Q: What chemical problem does this site on a bacterial HicB-like antitoxin pose?

A: A binder has to meet helices rich in acidic side chains, alongside strands and loops that mix charges with small nonpolar patches. It must pair charges and cover greasy surface without crowding like charges together. Every structure and outcome here is computed, and none is measured.

Q: The target sequence is: MPTIDYRYTAIFEPLEGGGYQVIVPALPEIVTAGRSLEEAREMARDAIRCALEGMAKEKVPFPKDIPKKPRTEKLRVSLKAA

The starting antibody Fv is: VH: EVQLQESGAELMKPGASVKISCKATGYTSTYIGIEWIKQRPGHSLEWIGEIFIKDGKTYYNEKVKGKVTFTADASSNTAYMQLSSLTSEDSAVYYCARFDHKSSYWGQGTTLTVSS VL: DIELTQSPATLSVTPGDSVSLSCRASQSVRKLLHWYQQKSHESPRLLIKYASKSISGIPSRFSGSGSGTDFTLSINSVETEDFGVYFCQQVYSTVFTFGGGTKLDIK

This is the structural model for those sequences.
């Protein structure tokens, strides 16, 4: 059986309770998380696999990954005191 | 497809130790741990901790520190939980489980009875 | 630890009724909450993952909603096979916790 590798960008957001929640920009419906980075990676792989298998079953084309790495920034926003 | 098979029921006396096993089959990833969960009659489920069979790394609920020890045998894909200094409060059903993204998979449960 | 408070503790219904079971978390768990059914002498069975995501093989009459601290499991048109105890589980914290359960009696 041939193996085809698909690559998707995953963003790992640290949780206050520990661990990470995963965001996959090309597959925004995915909700998954892990209690460590390594666990979150595996949960993400599983979630992506499940999503792609569903698309294949319905004969829906797989989405392309996002073209560039997401950027993160801290933004200062001022509000007037009430 | 993923199956977890636990060892059989145990009847023990206070002060003894017991070792419960959980053999995993159909397992496709070694980066998701085996969870251990306790359920006393009439009580909710309580998470005891986790072991990663591949590297033996463990994480314990603080509430069970000193009571429980996890070990694993990677070659047989089996996790173990040892309970020490048994008391009647250790009488419960003990589940092993695997929580991956697709689903959760539970062993059949091991009933431990500690009677004086 | 994150406490999960389920209500009601017991719910008696007639087959065909629609019911809602509540799970309230002591702090936000976002959508990282699962629902289980446990029948007498059986292991828990996953019904809903991540607050609202369906599980293959689970009847469509089961649905979940909520985020943050308040979560609901809904059962539309309860059937006699739905008798059992229902638990919520949060997977937000590295220490997993479960709710106290809601017993669903079919009558």

How are residues named?

A: Numbering runs sequentially along each chain, without an antibody numbering scheme. Binder residues carry VH or VL, and all others belong to the target. Each design is built on the best so far, called the reference, and compared with it.

Q: What happens with VH S29T and H101G?

A: The modelled interface deteriorates sharply, and no reliable pose emerges. In the reference, VH Ser29 hydrogen-bonds to Glu42, while VH His101 in CDR-H3 bonds to Thr32 and lies against Asp46 and Ala47. Glycine has no side chain to fill that space, a likely cause, though the replacements are not separated.

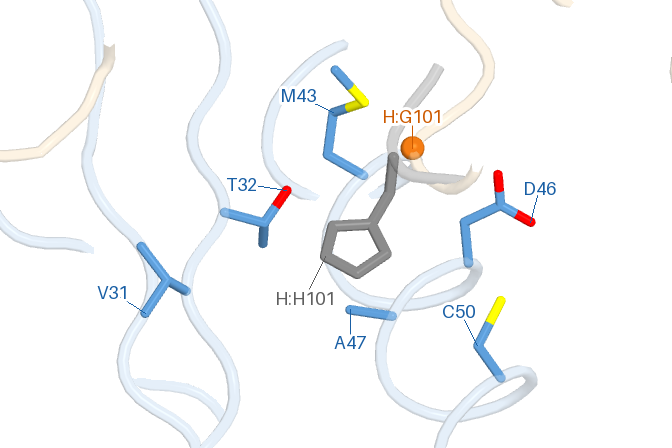
VH H101G, laid onto the reference pose near Thr32, Asp46 and Ala47, with the old side chain gray, the new residue orange and target residues blue. Dashes in these pictures mark polar contacts in a single prediction; the description keeps to bonds found in a majority of the models.

Q: And VH E50W with K102R?

A: This pair is predicted to boost binding and becomes the reference. In CDR-H2, VH Trp50 packs against Arg35, giving up the glutamate's salt bridge but also its uneasy closeness to Glu39. VH Lys102 only rests on Cys50, whereas arginine's broad charged group adds salt bridges to Asp46 and Glu53. Either replacement could account for the gain.

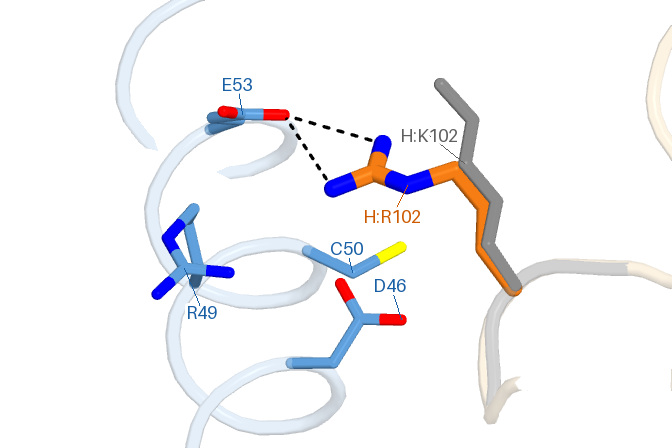
VH K102R beside Asp46, Arg49, Cys50 and Glu53.

Q: How about VH S29K and F99T with VL Y92H?

A: The design is inferior by the score. VH Lys29 loses the hydrogen bond to Glu42, position 99 still only grazes Met43, and VL His92 covers Leu15 as tyrosine does. VH Tyr31 also slips off Glu42 and VL Thr94 off Arg35, but no single culprit stands out.

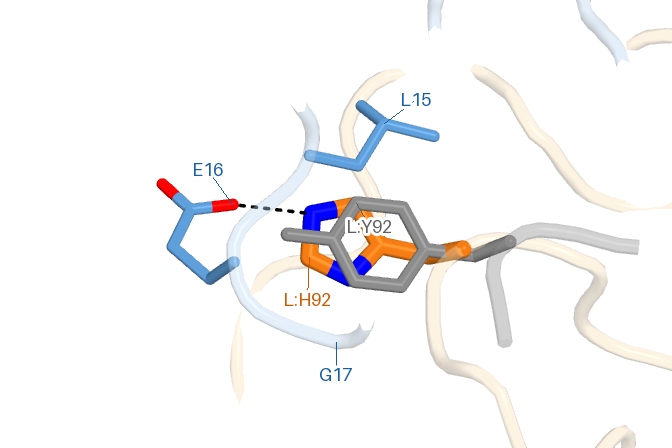
VL Y92H near Leu15, Glu16 and Gly17.

Q: What of VH H101K with VL T94V?

A: They are expected to hurt badly, leaving no trustworthy pose. In the reference, VH His101 hydrogen-bonds to Thr32 and the Val31 backbone and nestles against Met43, Asp46 and Ala47. A flexible lysine may be unable to copy that compact ring's fit. Valine also removes the hydroxyl of VL Thr94, which sits against Gly18 and Arg35.

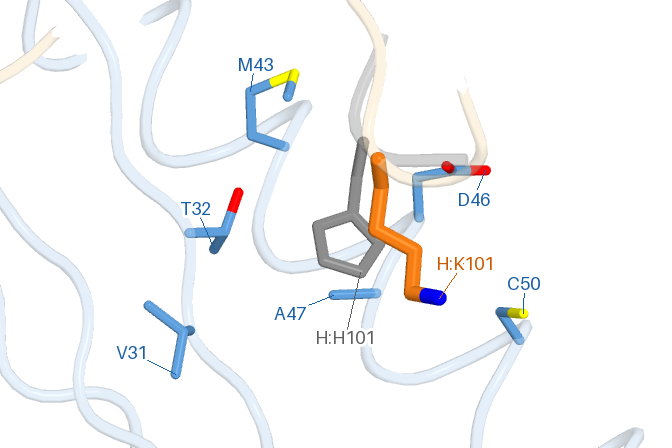
VH H101K near Val31, Thr32, Met43, Asp46 and Ala47.

Q: What does VH E35D do alone?

A: The modelled interface improves, and this becomes the reference. Aspartate at this CDR-H1 position keeps the salt bridge to Arg35 without lying close to Glu39, and VH Phe52 now packs on Glu39. Being one carbon shorter, it apparently keeps the attraction and sheds the repulsion.

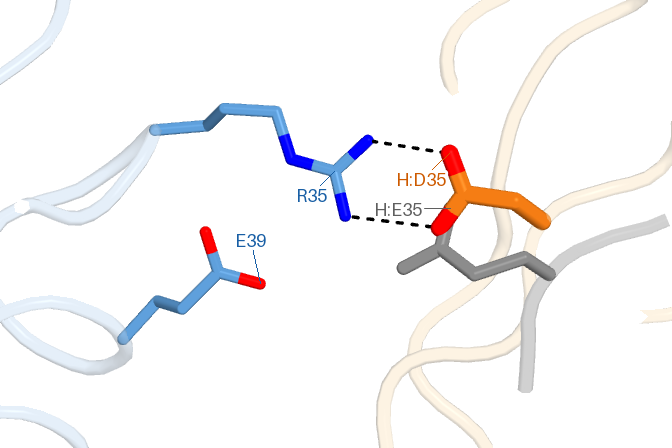
VH E35D with Arg35 and Glu39.

Q: Suppose VH W50D comes with VL R30G and Y50K?

A: The design is far inferior by the score, with no dependable pose. In the reference, VL Arg30 pairs with Glu13, bonds to Gln21 and covers Leu15. VL Tyr50 lies on Val31 and Thr32, bonding to the latter, and VH Trp50 covers Arg35. Changing all three together may remove too much support.

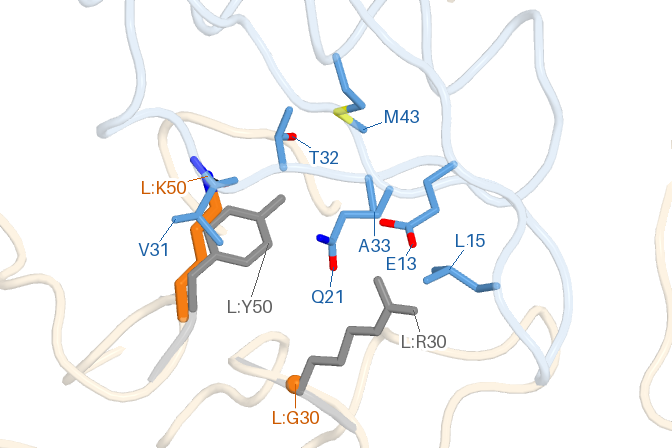
VL Y50K and R30G near Glu13, Leu15, Gln21, Val31 and Thr32.

Q: How do VH W50E and R102L fare?

A: They are predicted to diminish binding. VH Glu50 regains its salt bridge to Arg35, along with the like charge near Glu39. Uncharged VH Leu102 cannot bridge to Asp46 or Glu53 and holds no lasting contact. Both changes plausibly cost something.

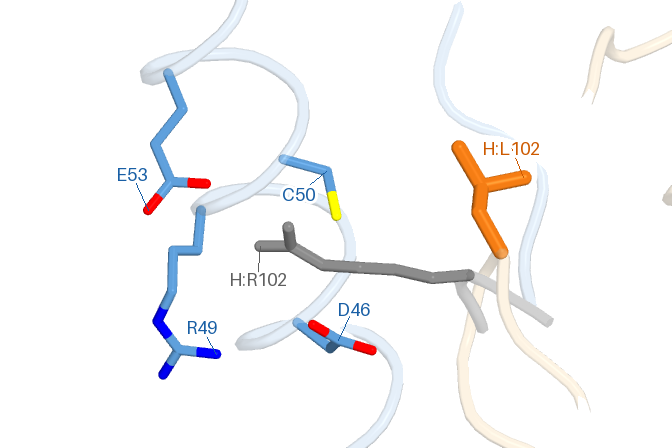
VH R102L facing Asp46, Arg49, Cys50 and Glu53.

Q: And VH R102L paired with D35E?

A: Here the modelled interface deteriorates greatly. VH Leu102 touches Cys50 but forfeits both salt bridges. VH Glu35 still pairs with Arg35, yet brings negative charge back toward Glu39, and VH Phe52 loses its packing there. This fits the earlier preference for aspartate.

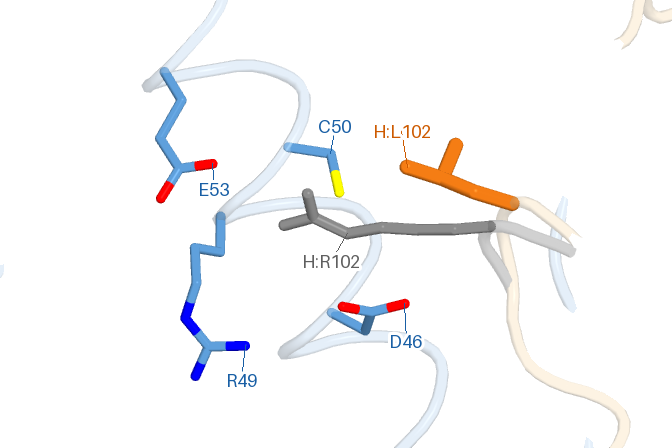
VH R102L near Asp46, Cys50 and Glu53.

Q: What about VH S29M by itself?

A: Predicted binding is essentially unchanged, and the reference stays. Methionine gives up serine's hydrogen bond to Glu42 and finds no stable partner. That bond therefore seems dispensable, which shifts suspicion in the earlier designs toward the replacements accompanying those at VH position 29.

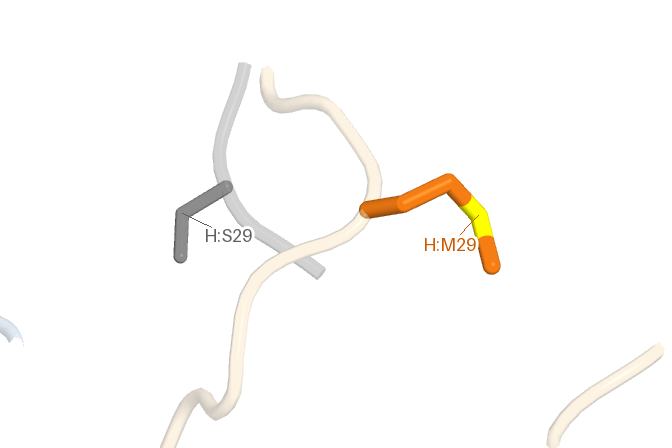
VH S29M, with the old binder laid onto the new pose and no target residue close enough to be drawn.

Q: What follows from VH S29D with VL Y50R?

A: A large loss of binding is predicted. VL Arg50 merely brushes Val31, losing the CDR-L2 tyrosine's packing and its bond to Thr32, and VL Lys53 lets go of the Glu29 backbone. A flat ring probably suits this uncharged patch better. VH Aspartate 29 hardly reaches Glu42, though an acid near another acid may add to the cost.

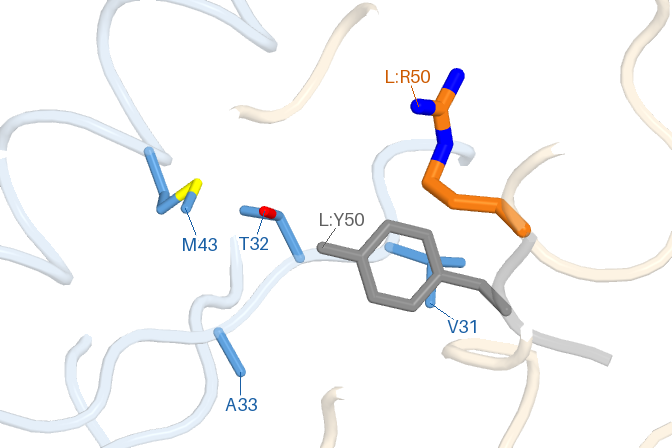
VL Y50R near Val31, Thr32, Ala33 and Met43.

Q: How about VH D35R and F52L?

A: These are expected to hurt severely, and the pose becomes uncertain. The charge reversal puts an arginine where VH Asp35 pairs with the target's Arg35, so repulsion is a reasonable inference. Leucine also replaces the ring that rests on Glu39.

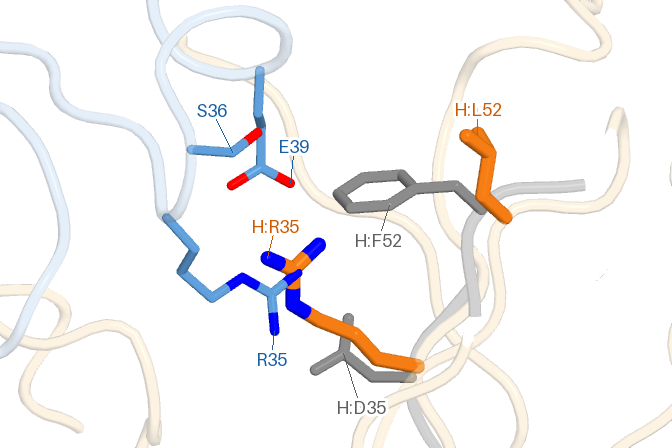
VH F52L and D35R, laid onto the reference pose near Arg35, Ser36 and Glu39.

Q: What if VH F52Y joins W50E and R102L?

A: The result is inferior by the score, as it is without F52Y. The hydroxyl of VH Tyr52 hydrogen-bonds to Glu39, but VH Glu50 sits near that same acid while bridging to Arg35, and VH Leu102 only skims Asp46. The new bond does not appear to compensate.

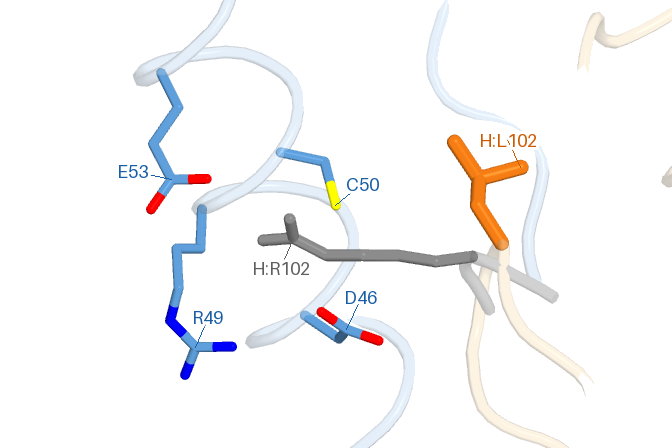
VH R102L beside Asp46, Arg49, Cys50 and Glu53.

Q: And VH S29K, D35E and W50E together?

A: The modelled interface deteriorates. Both glutamates form salt bridges with Arg35, but VH Glu50 lies near Glu39, and VH Lys29 drops the bond to Glu42. Since VH Arg102 is retained, the result suggests that the original pair of glutamates is itself a poorer fit.

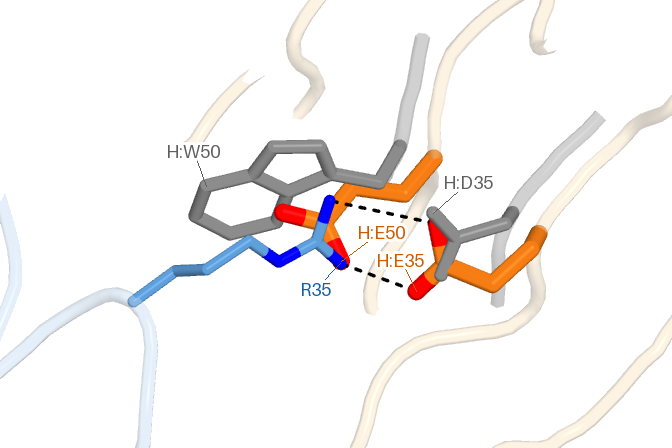
VH W50E and D35E with Arg35.

Q: What does VL S93D do?

A: By the score, it is about level, so the reference stands. Serine and aspartate alike only graze Gly17 and Arg35 from CDR-L3. The added charge forms no salt bridge, presumably because it is poorly placed for one.

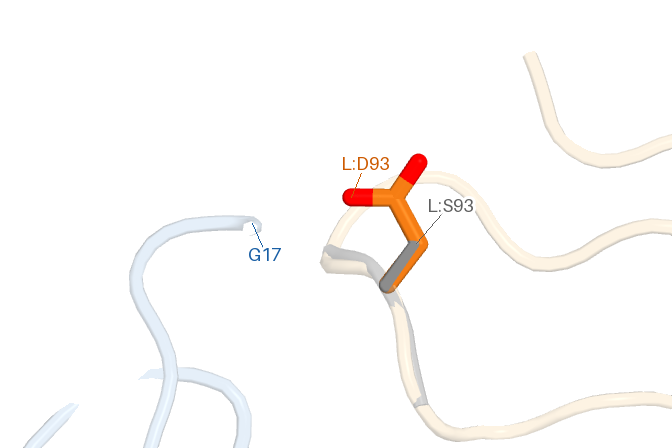
VL S93D near Gly17.

Q: What about VH Y31T, D35W and W50E?

A: They are predicted to diminish binding substantially. VH Thr31 keeps Glu38 but loses the tyrosine's reach to Glu42. VH Trp35 makes no sustained contact, leaving the Arg35 salt bridge to VH Glu50, near Glu39. VL Thr94 also loses its packing on Gly18 and Arg35, so the damage is widely spread.

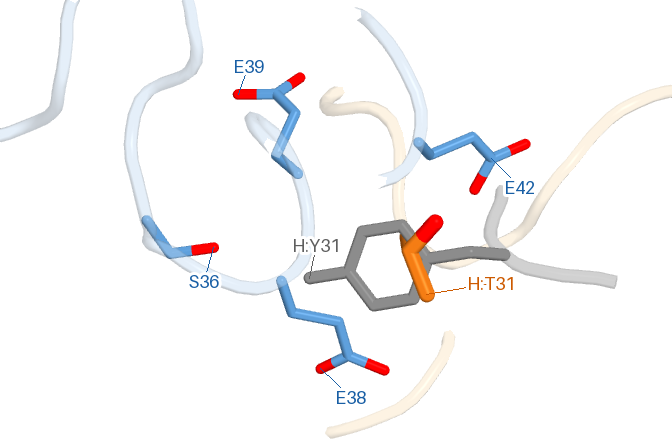
VH Y31T near Ser36, Glu38, Glu39 and Glu42.

Q: How do VH Y31F and VL T94Y compare with the reference?

A: The pair is expected to hurt. VH Phe31 packs on Glu38 and Glu42 just as tyrosine does. VL Tyr94 keeps Arg35 but loses threonine's hydrogen bonds to the Gly17 backbone and its fit against Gly18. Bulk beside this glycine turn is the likelier problem, though it is not isolated.

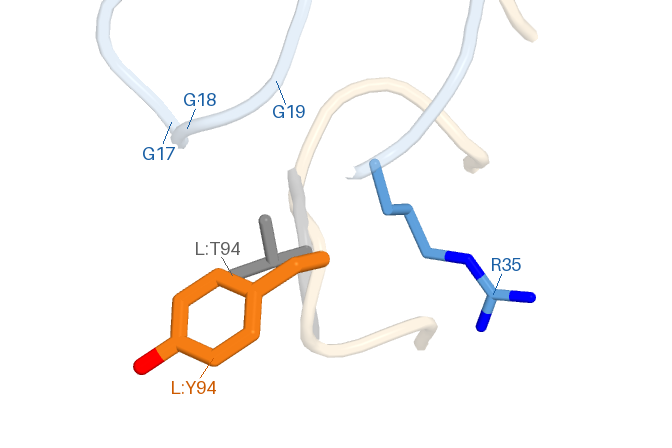
VL T94Y near Gly17, Gly18, Gly19 and Arg35.

Q: And VH S29K, W50Q and D100Y?

A: This design is superior by the score and becomes the reference. VH Tyr100 packs on Asp46, whereas the aspartate only brushes Met43, and an acid is removed from beside an acidic helix. VH His101 gains hydrogen bonds with Val31 and Asp46. Neutral VH Gln50 lightly touches Arg35 and Glu39, while VH Lys29 has no steady partner. Some packing by VH Phe52 and Arg102 is lost, and the credit cannot be assigned to one replacement.

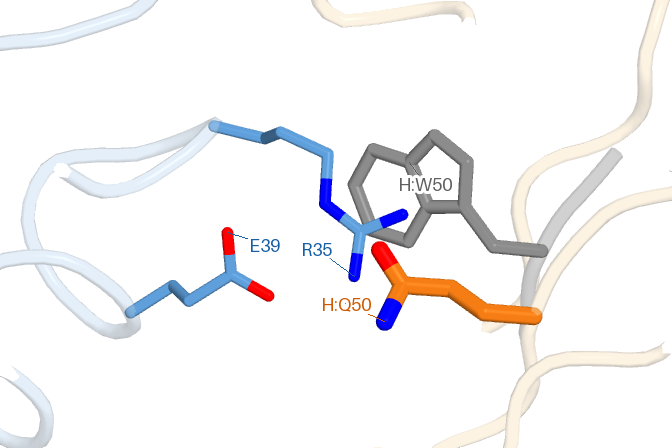
VH W50Q with Arg35 and Glu39.

Q: Which design is best overall?

A: That one, which is far superior to the start by the score and has a confidently modelled interface. It carries VH S29K, E35D, E50Q, D100Y and K102R, with VL unchanged.

Its sequence is: VH: EVQLQESGAELMKPGASVKISCKATGYTKTYIGIDWIKQRPGHSLEWIGQIFIKDGKTYYNEKVKGKVTFTADASSNTAYMQLSSLTSEDSAVYYCARFYHRSSYWGQGTTLTVSS VL: DIELTQSPATLSVTPGDSVSLSCRASQSVRKLLHWYQQKSHESPRLLIKYASKSISGIPSRFSGSGSGTDFTLSINSVETEDFGVYFCQQVYSTVFTFGGGTKLDIK

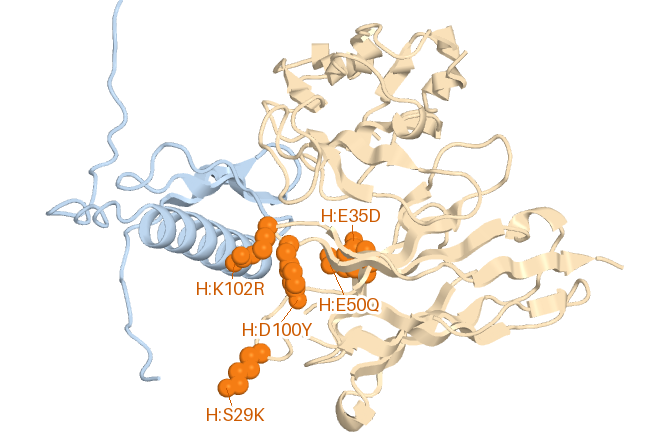
The whole final complex, with the target pale blue, the binder pale orange and side chains that differ from the start as orange spheres.

Q: So what does this target want from a binder?

A: The predictions favor a short acid at VH 35 to pair with Arg35 while staying clear of Glu39, which is the best-isolated gain. They also favor a neutral residue at VH 50. In CDR-H3, the preferred combination is tyrosine at 100 against Asp46, histidine at 101 against Thr32 and the helix, and arginine at 102 bridging Asp46 and Glu53. An aromatic ring at VH 31 covers Glu38 and Glu42.

On VL, the favored designs keep Arg30 at Glu13, Tyr50 on Val31 and Thr32, Tyr92 on Leu15, and the small Thr94 with Phe96 at Arg35. VH 29 and VL 93 appear more tolerant. Most of these preferences come from combined replacements, so they are provisional. The predictions disfavor acids crowding Glu39, positive charge or bulk at VH 35, leucine at VH 102, and the loss of the rings at VH 101 and VL 50.